Target, DNA-directed RNA polymerase from a Thermoprotei archaeon (possibly a single domain): MIHIAERLTPDRVRPGDRYYKDTVTFEVVEVNKTADIRGMSIYIIAYRIIDHRGNRTFTSPVAHLFVTSGEDVKKHIMKVIDDYIKLRDQLLSAIR

Starting binder, a 122-residue nanobody: QVQLQESGGGSVQAGGSLKLSCAASGRTSGIYFIGWFRQAPGQDREFVATILRGGSTRYADSVKGRFTISRDNAKNTGYLQMNSLKPEDTAVYYCAAFVRRSRTSYKFDAYWGQGTQVTVSS

Predicted starting complex, target first:
Amino acid sequence: MIHIAERLTPDRVRPGDRYYKDTVTFEVVEVNKTADIRGMSIYIIAYRIIDHRGNRTFTSPVAHLFVTSGEDVKKHIMKVIDDYIKLRDQLLSAIR
Amino acid sequence: QVQLQESGGGSVQAGGSLKLSCAASGRTSGIYFIGWFRQAPGQDREFVATILRGGSTRYADSVKGRFTISRDNAKNTGYLQMNSLKPEDTAVYYCAAFVRRSRTSYKFDAYWGQGTQVTVSS
Repeated sequence: MIHIAERLTPDRVRPGDRYYKDTVTFEVVEVNKTADIRGMSIYIIAYRIIDHRGNRTFTSPVAHLFVTSGEDVKKHIMKVIDDYIKLRDQLLSAIR
Repeated sequence: QVQLQESGGGSVQAGGSLKLSCAASGRTSGIYFIGWFRQAPGQDREFVATILRGGSTRYADSVKGRFTISRDNAKNTGYLQMNSLKPEDTAVYYCAAFVRRSRTSYKFDAYWGQGTQVTVSS
């Protein structure tokens, strides 16, 4: 039997929730349901990126993620983390 | 406190292109997201695309590769370039602005335009 992973819908995301990849944490600061129209709710998730690398820690300013009620939020969270890692690694490469 | 005016709608044949505009006025400094949504007759409004103030974009799967959202922050105007149009894209298109409340609030108010008709004939 193929095990299908459960989708994370935005109504299940709470302040303080953390998502991890590599050295990077996506931390939920707040969740705002900004609109509720028939068949679709719109959420804006306030978050910060925390990157623990050795003895150093980077903490980003709060940023915002736009999602709708039918979406798998984890996909979008992982994209945010991946984009941060890509930029970080490009900057580190440019210094060398 | 924010008023939105869509323009650029019309009729085209399948495979054609249209560019929609969403001009914002009023207290526009707080506009963080501009979004496009659409509603076909007898159906619920659906998400099309969104762009945040810094330029990051997101698209519904049905329009990826065909539609491009952009914004001009100096003009407080959002745009939706629609290429390779299909009859299924026929709808009233609405823009929305998501305006951050001031201070330390993480809350947003949504403002909607009146809509512009797009008709794609085969």

The site lay mainly on the target's strands, where I37, M40, I42, I44 and F66 offered a hydrophobic surface bordered by polar residues such as N32, T34, H64 and E71. The nanobody covered it with F33 from CDR1, F98 and F108 from CDR3, and the framework aromatics F37, F47 and W112. Numbering runs sequentially along each chain, without an antibody scheme.

Every structure and binding effect here came from computation, and none was measured. Each candidate carried changes to the nanobody and was compared with the parent sequence, meaning the best design up to that point.

The first candidate combined F33Y, R58Q and Y106L, and the predicted effect was negative. In CDR2, R58 had formed a salt bridge with target E71, touched H76 and hydrogen bonded to the F66 backbone. Neutral glutamine held on only to F66. Y33 gained a hydrogen bond to target H64 but left I44, and L106 in CDR3 fell short of target V62. Any of these losses could have contributed, and the starting design remained the parent sequence.

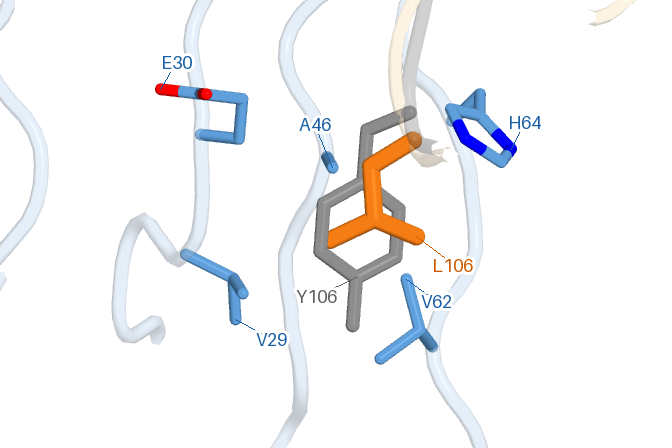
Y106L beside target V29, E30, A46, V62 and H64, with the old side chain gray, the new one orange and target residues blue. The close-ups each come from a single predicted structure, whose polar contacts are dashed; some don't hold up in repeat predictions, and the text doesn't count them.

R100N, Y106L and K107L, all in CDR3, made the nanobody far less likely to bind, by the model. R100 had only grazed target H64, Y106 had spread across V29, E30, A46 and V62, and K107 had rested on N32. No reliable pose emerged, so the new contacts were unknown and the cost could not be divided among the changes.

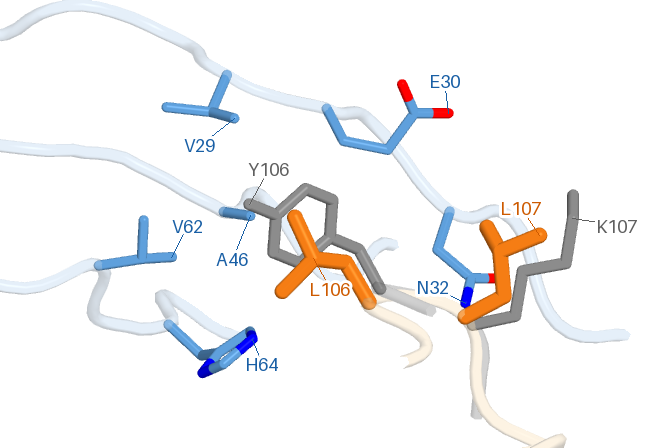
Y106L and K107L near target V29, E30, N32, A46, V62 and H64.

Next came Y32M, F33A and Y106W, together predicted to be very harmful. In CDR1, Y32 had leaned on target H64, while F33 had covered I44, H64 and F66. Alanine cannot fill the space of a ring, which was a plausible cause, although tryptophan also added bulk at 106. The complex could not be placed with confidence.

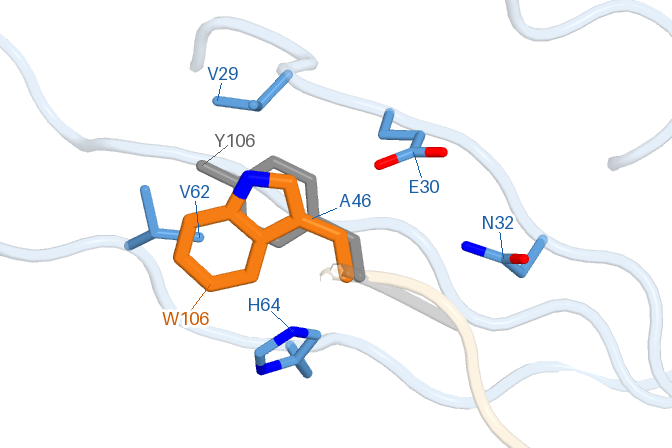
Y106W among target V29, E30, N32, A46, V62 and H64.

T50V with R101V was predicted to be helpful. Position 50 in CDR2 touched target F66 both before and after. Valine has nearly the shape of threonine, with a methyl in place of the hydroxyl, so it may have suited the aromatic neighbor better. Position 101 in CDR3 had no lasting target contact in either form, though an indirect effect remained possible. Both changes entered the parent sequence.

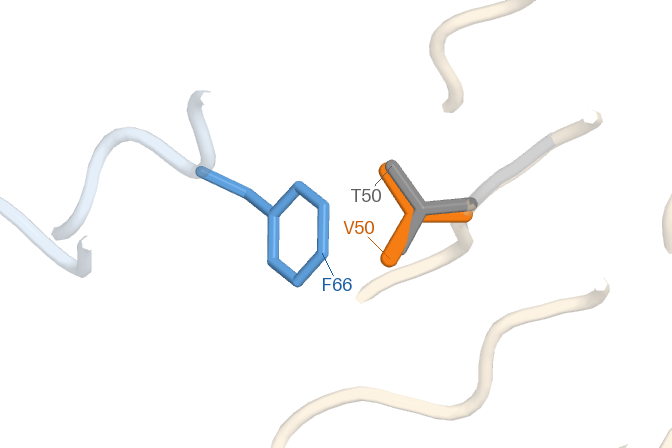
T50V next to target F66.

For R58H, F98M and D109Q, the predicted effect was strongly negative. Histidine lacks the reach and dependable charge that R58 had offered target E71. Methionine replaced a rigid ring that had spanned target T34, I42, I44 and F66, whereas D109 had hardly met T34. The first two seemed the likelier causes, but there was no trustworthy pose to check.

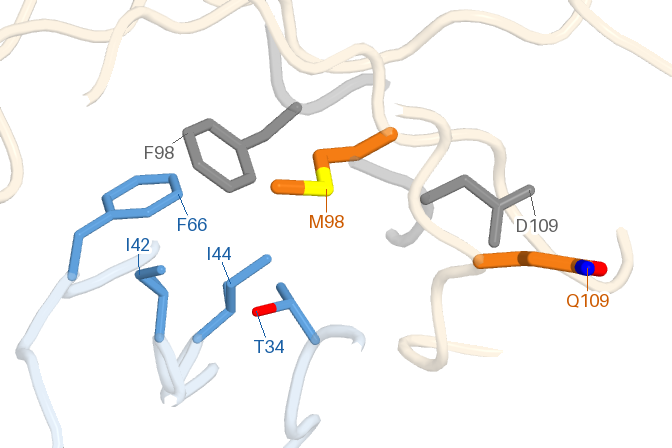
F98M and D109Q with target T34, I42, I44 and F66.

With Y106Q and A110P in CDR3, the nanobody was more likely to bind, by the model. Q106 gave up target V29 and V62, kept E30 and A46, and hydrogen bonded to H64 and, through the backbone, to N32. P110 settled against target T34 and A35, which alanine had only brushed, and proline may also have stiffened the loop. These gains apparently outweighed F98 leaving target I44 and F108 losing its backbone bond to N32. The pair was carried forward.

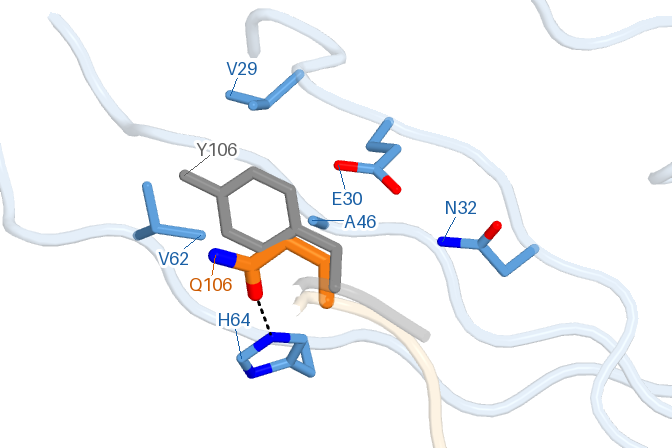
Y106Q alongside target V29, E30, N32, A46, V62 and H64.

R58I with F98Y was predicted to be very harmful. I58 lay against target H64 and F66, but a hydrocarbon side chain could not replace arginine's salt bridge to E71 or its hydrogen bonds to F66 and H76. Y98 traded target I42 for I44 and brought a hydroxyl to a largely nonpolar surface. Nanobody K64 also ended up near target K79, a potentially repulsive pairing.

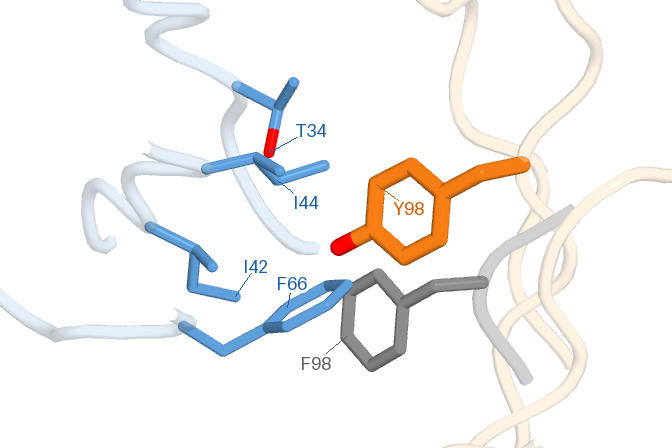
F98Y against target T34, I42, I44 and F66.

G30S and Q106L left the nanobody much less likely to bind, by the model, and no dependable pose was found. Leucine could not make the side-chain hydrogen bond from Q106 to target H64. G30 had made no steady contact, but glycine permits backbone shapes that serine disfavors, so a disturbance of CDR1 was also possible.

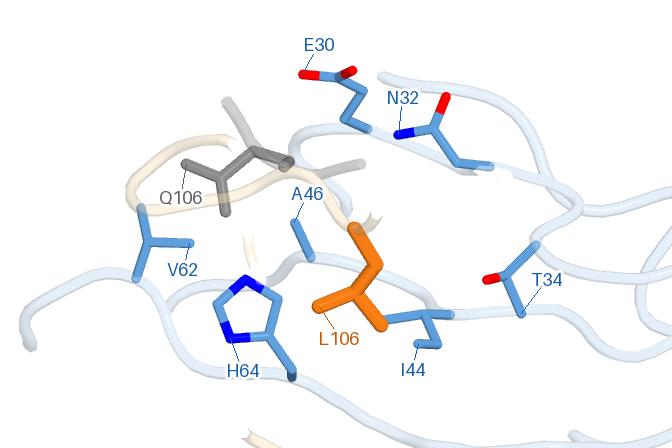
Q106L laid onto the earlier design's pose, near target E30, N32, T34, I44, A46, V62 and H64.

The predicted effect of Q106Y with F108Y was sharply negative. Y106 regained target V29 and V62 but lacked glutamine's bond to H64. Y108 hydrogen bonded to H64 instead, stayed on I44, and had a backbone bond to N32 rather than T34. Elsewhere, nanobody Y32 lost the hydrogen bond it had been making to target H64, and nanobody R45 approached the like-charged target R38. The extra hydroxyl at 108 may have unsettled the fit, though it was not tested alone.

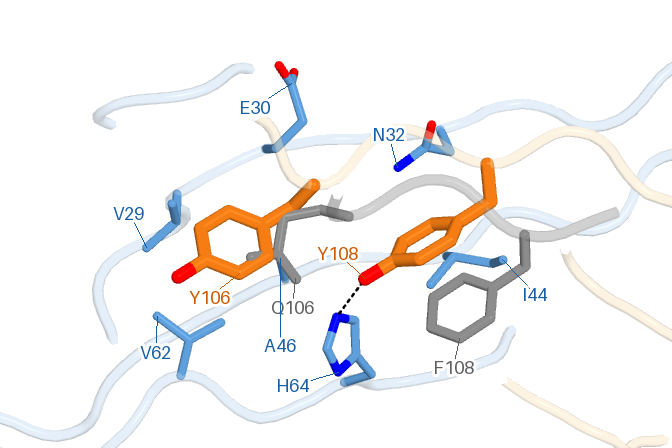
Q106Y and F108Y facing target V29, E30, N32, I44, A46, V62 and H64.

L52W and K107F were together predicted to do great harm. L52 in CDR2 had scarcely reached target H64, and K107 had lain against N32. Large aromatics may have been a poor match for these polar neighbors, but the candidate yielded no credible pose to show it.

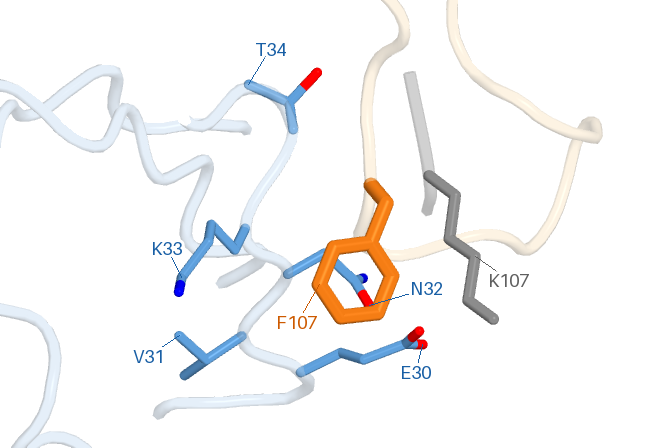
K107F laid onto the earlier design's pose, beside target E30, V31, N32, K33 and T34.

Y32G, L52V and R100S made binding far less likely, by the model. All three shortened side chains around target H64. L52 and R100 had been marginal there, whereas Y32 had supplied both a ring contact and a hydrogen bond. That made Y32G the natural suspect, although the new pose was too uncertain to read.

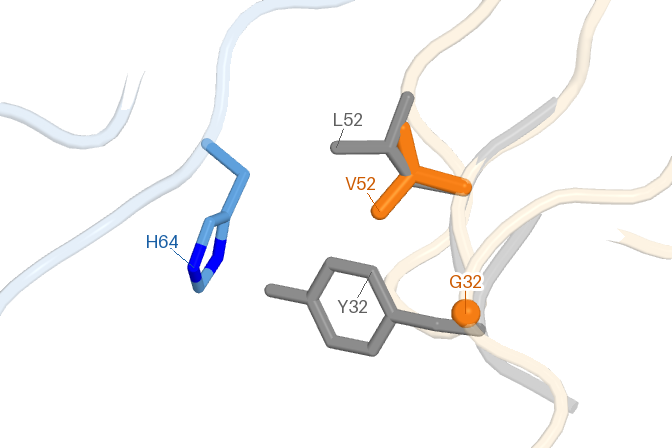
Y32G and L52V laid onto the earlier design's pose, near target H64.

For F33W with P110I, the predicted effect was heavily negative, with no convincing pose. Tryptophan may have been too large for the place F33 occupied against target I44, H64 and F66. Isoleucine also removed the backbone constraint of the proline that had sat on target T34 and A35.

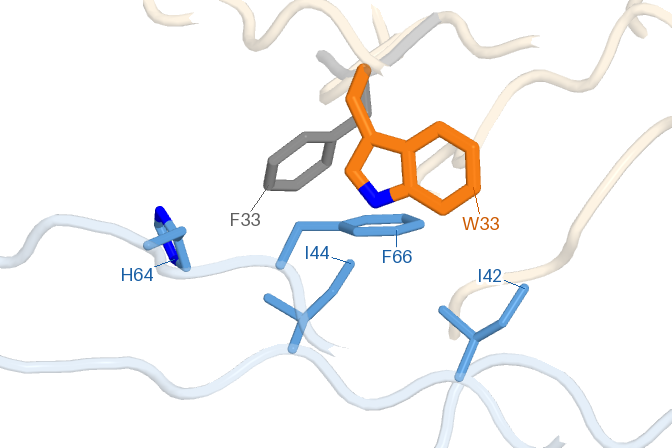
F33W laid onto the earlier design's pose, with target I42, I44, H64 and F66.

L52D, Q106L and D109T had a positive predicted effect. D52 made no steady contact, and T109 skimmed target T34 much as aspartate had. L106 kept target E30 and A46 but lost glutamine's hydrogen bonds, and nanobody Y32 lost its bond to H64. In exchange, F98 returned to target I44 and F108 recovered its backbone bond to N32, so CDR3 may have seated better overall. Q106L had fared badly alongside G30S, which suggested that its companions mattered. All three changes joined the parent sequence.

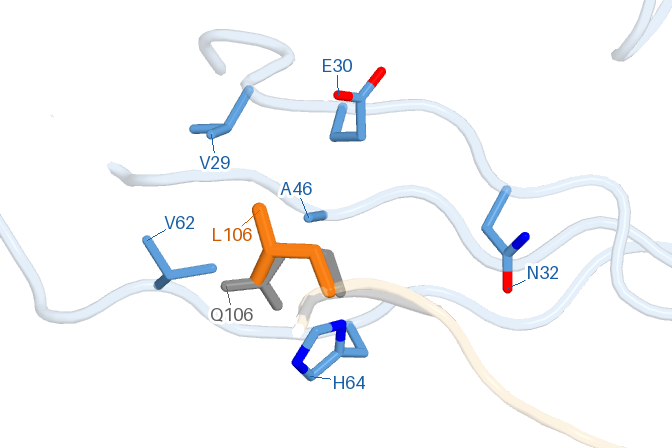
Q106L with target V29, E30, N32, A46, V62 and H64.

The combination of Y32E, F33G and K107Q was predicted to be severely harmful. It stripped CDR1 of both rings that had met target H64, including the one covering I44 and F66, and replaced the lysine beside N32. No pose could be trusted, but losing so much aromatic surface was a reasonable explanation.

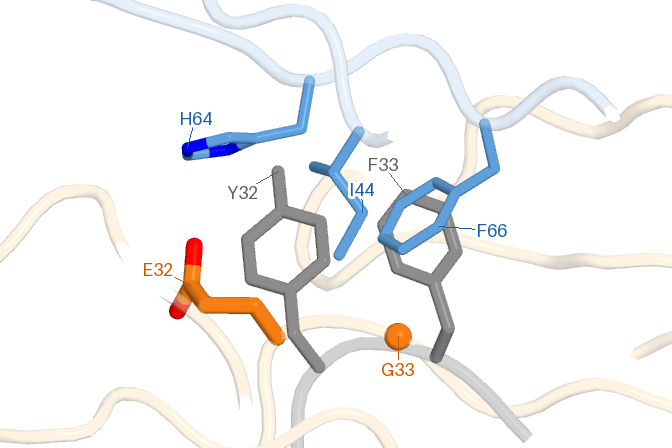
F33G and Y32E near target I44, H64 and F66.

With F33Y, V50T and R58N, the nanobody was much less likely to bind, by the model. Y33 again exchanged target I44 for a hydrogen bond to H64, and T50 put a hydroxyl back beside F66. The short N58 kept none of arginine's contacts with target F66, E71 and H76. The whole pose shifted, bringing nanobody K64 close to target K79 and separating nanobody F37 from target M40.

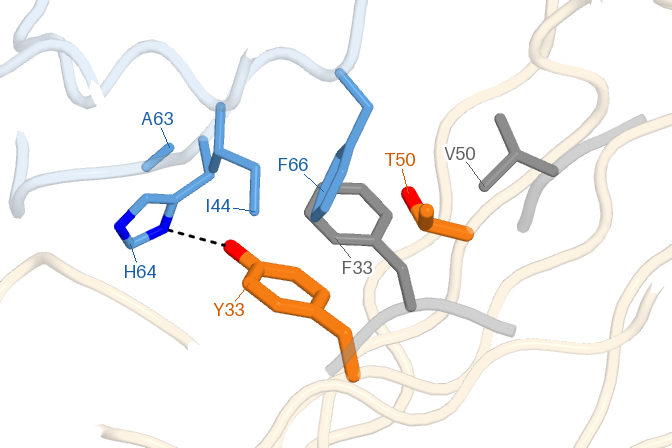
F33Y and V50T beside target I44, A63, H64 and F66.

L106Y with T109D was predicted to be harmless, though no improvement. Tyrosine added target V29 and V62 to leucine's contacts with E30 and A46, and position 109 still only grazed T34. Unless the two changes offset each other, the wider coverage brought little. The parent sequence stayed as it was.

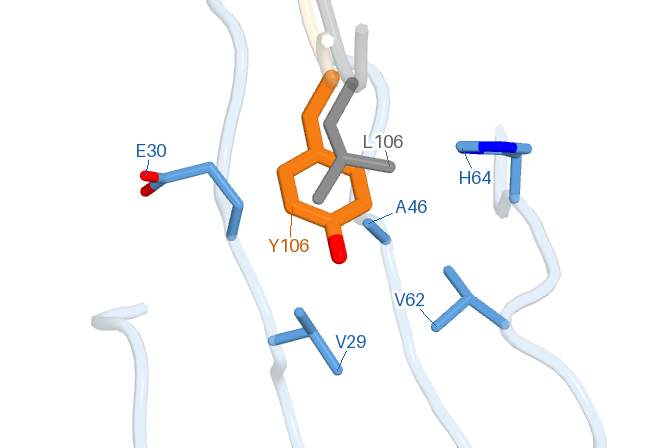
L106Y over target V29, E30, A46, V62 and H64.

The predicted effect of R58S with L106V was strongly negative. Serine lost target F66, E71 and H76 and barely reached H64, while the shorter valine kept E30 but not A46. Nanobody F33 also slipped off target I44. A new salt bridge from nanobody K64 to target D83 apparently did not compensate.

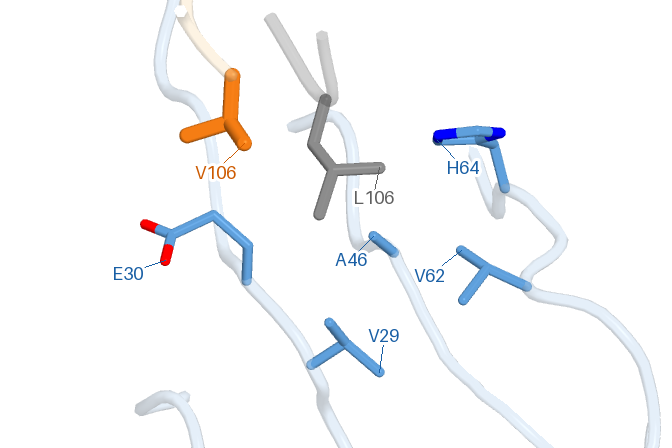
L106V near target V29, E30, A46, V62 and H64.

The best design overall carried T50V, L52D, R101V, Y106L, D109T and A110P. It had a confidently modelled interface and was predicted to be far more likely to bind than the start.

Final sequence: QVQLQESGGGSVQAGGSLKLSCAASGRTSGIYFIGWFRQAPGQDREFVAVIDRGGSTRYADSVKGRFTISRDNAKNTGYLQMNSLKPEDTAVYYCAAFVRVSRTSLKFTPYWGQGTQVTVSS

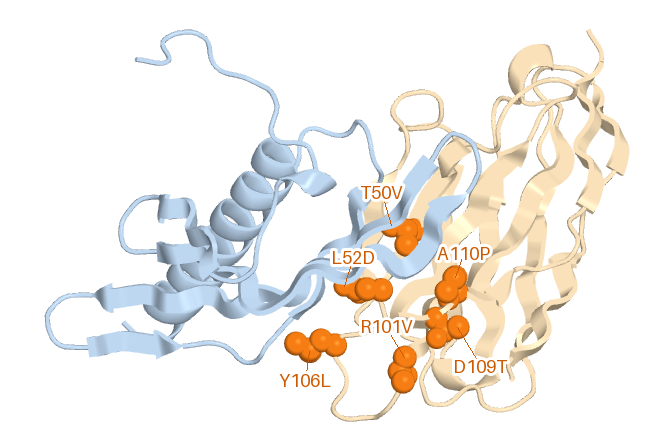
The whole final complex, with the target pale blue, the nanobody pale orange and the side chains that differ from the start as orange spheres.

For this target, the predictions favored phenylalanines at nanobody positions 33, 98 and 108, covering target I42, I44, H64 and F66, with Y32 beside H64. They also favored R58, whose long, charged side chain linked target E71, H76 and the F66 backbone, and K107 next to N32. Every candidate that replaced one of these fared worse, although always with other changes present. Framework F37, F47 and W112 extended the hydrophobic cover, and D44 paired with target R38, but these were never varied.

The predicted gains came around that core, in combinations that included a small nonpolar V50 on target F66, P110 on T34 and A35, and D52 with T109. Position 106 accommodated tyrosine, glutamine or leucine depending on context, each reaching target E30 and A46. The predictions argued against shrinking the central rings, enlarging them or adding hydroxyls to them, and against giving up the arginine at 58.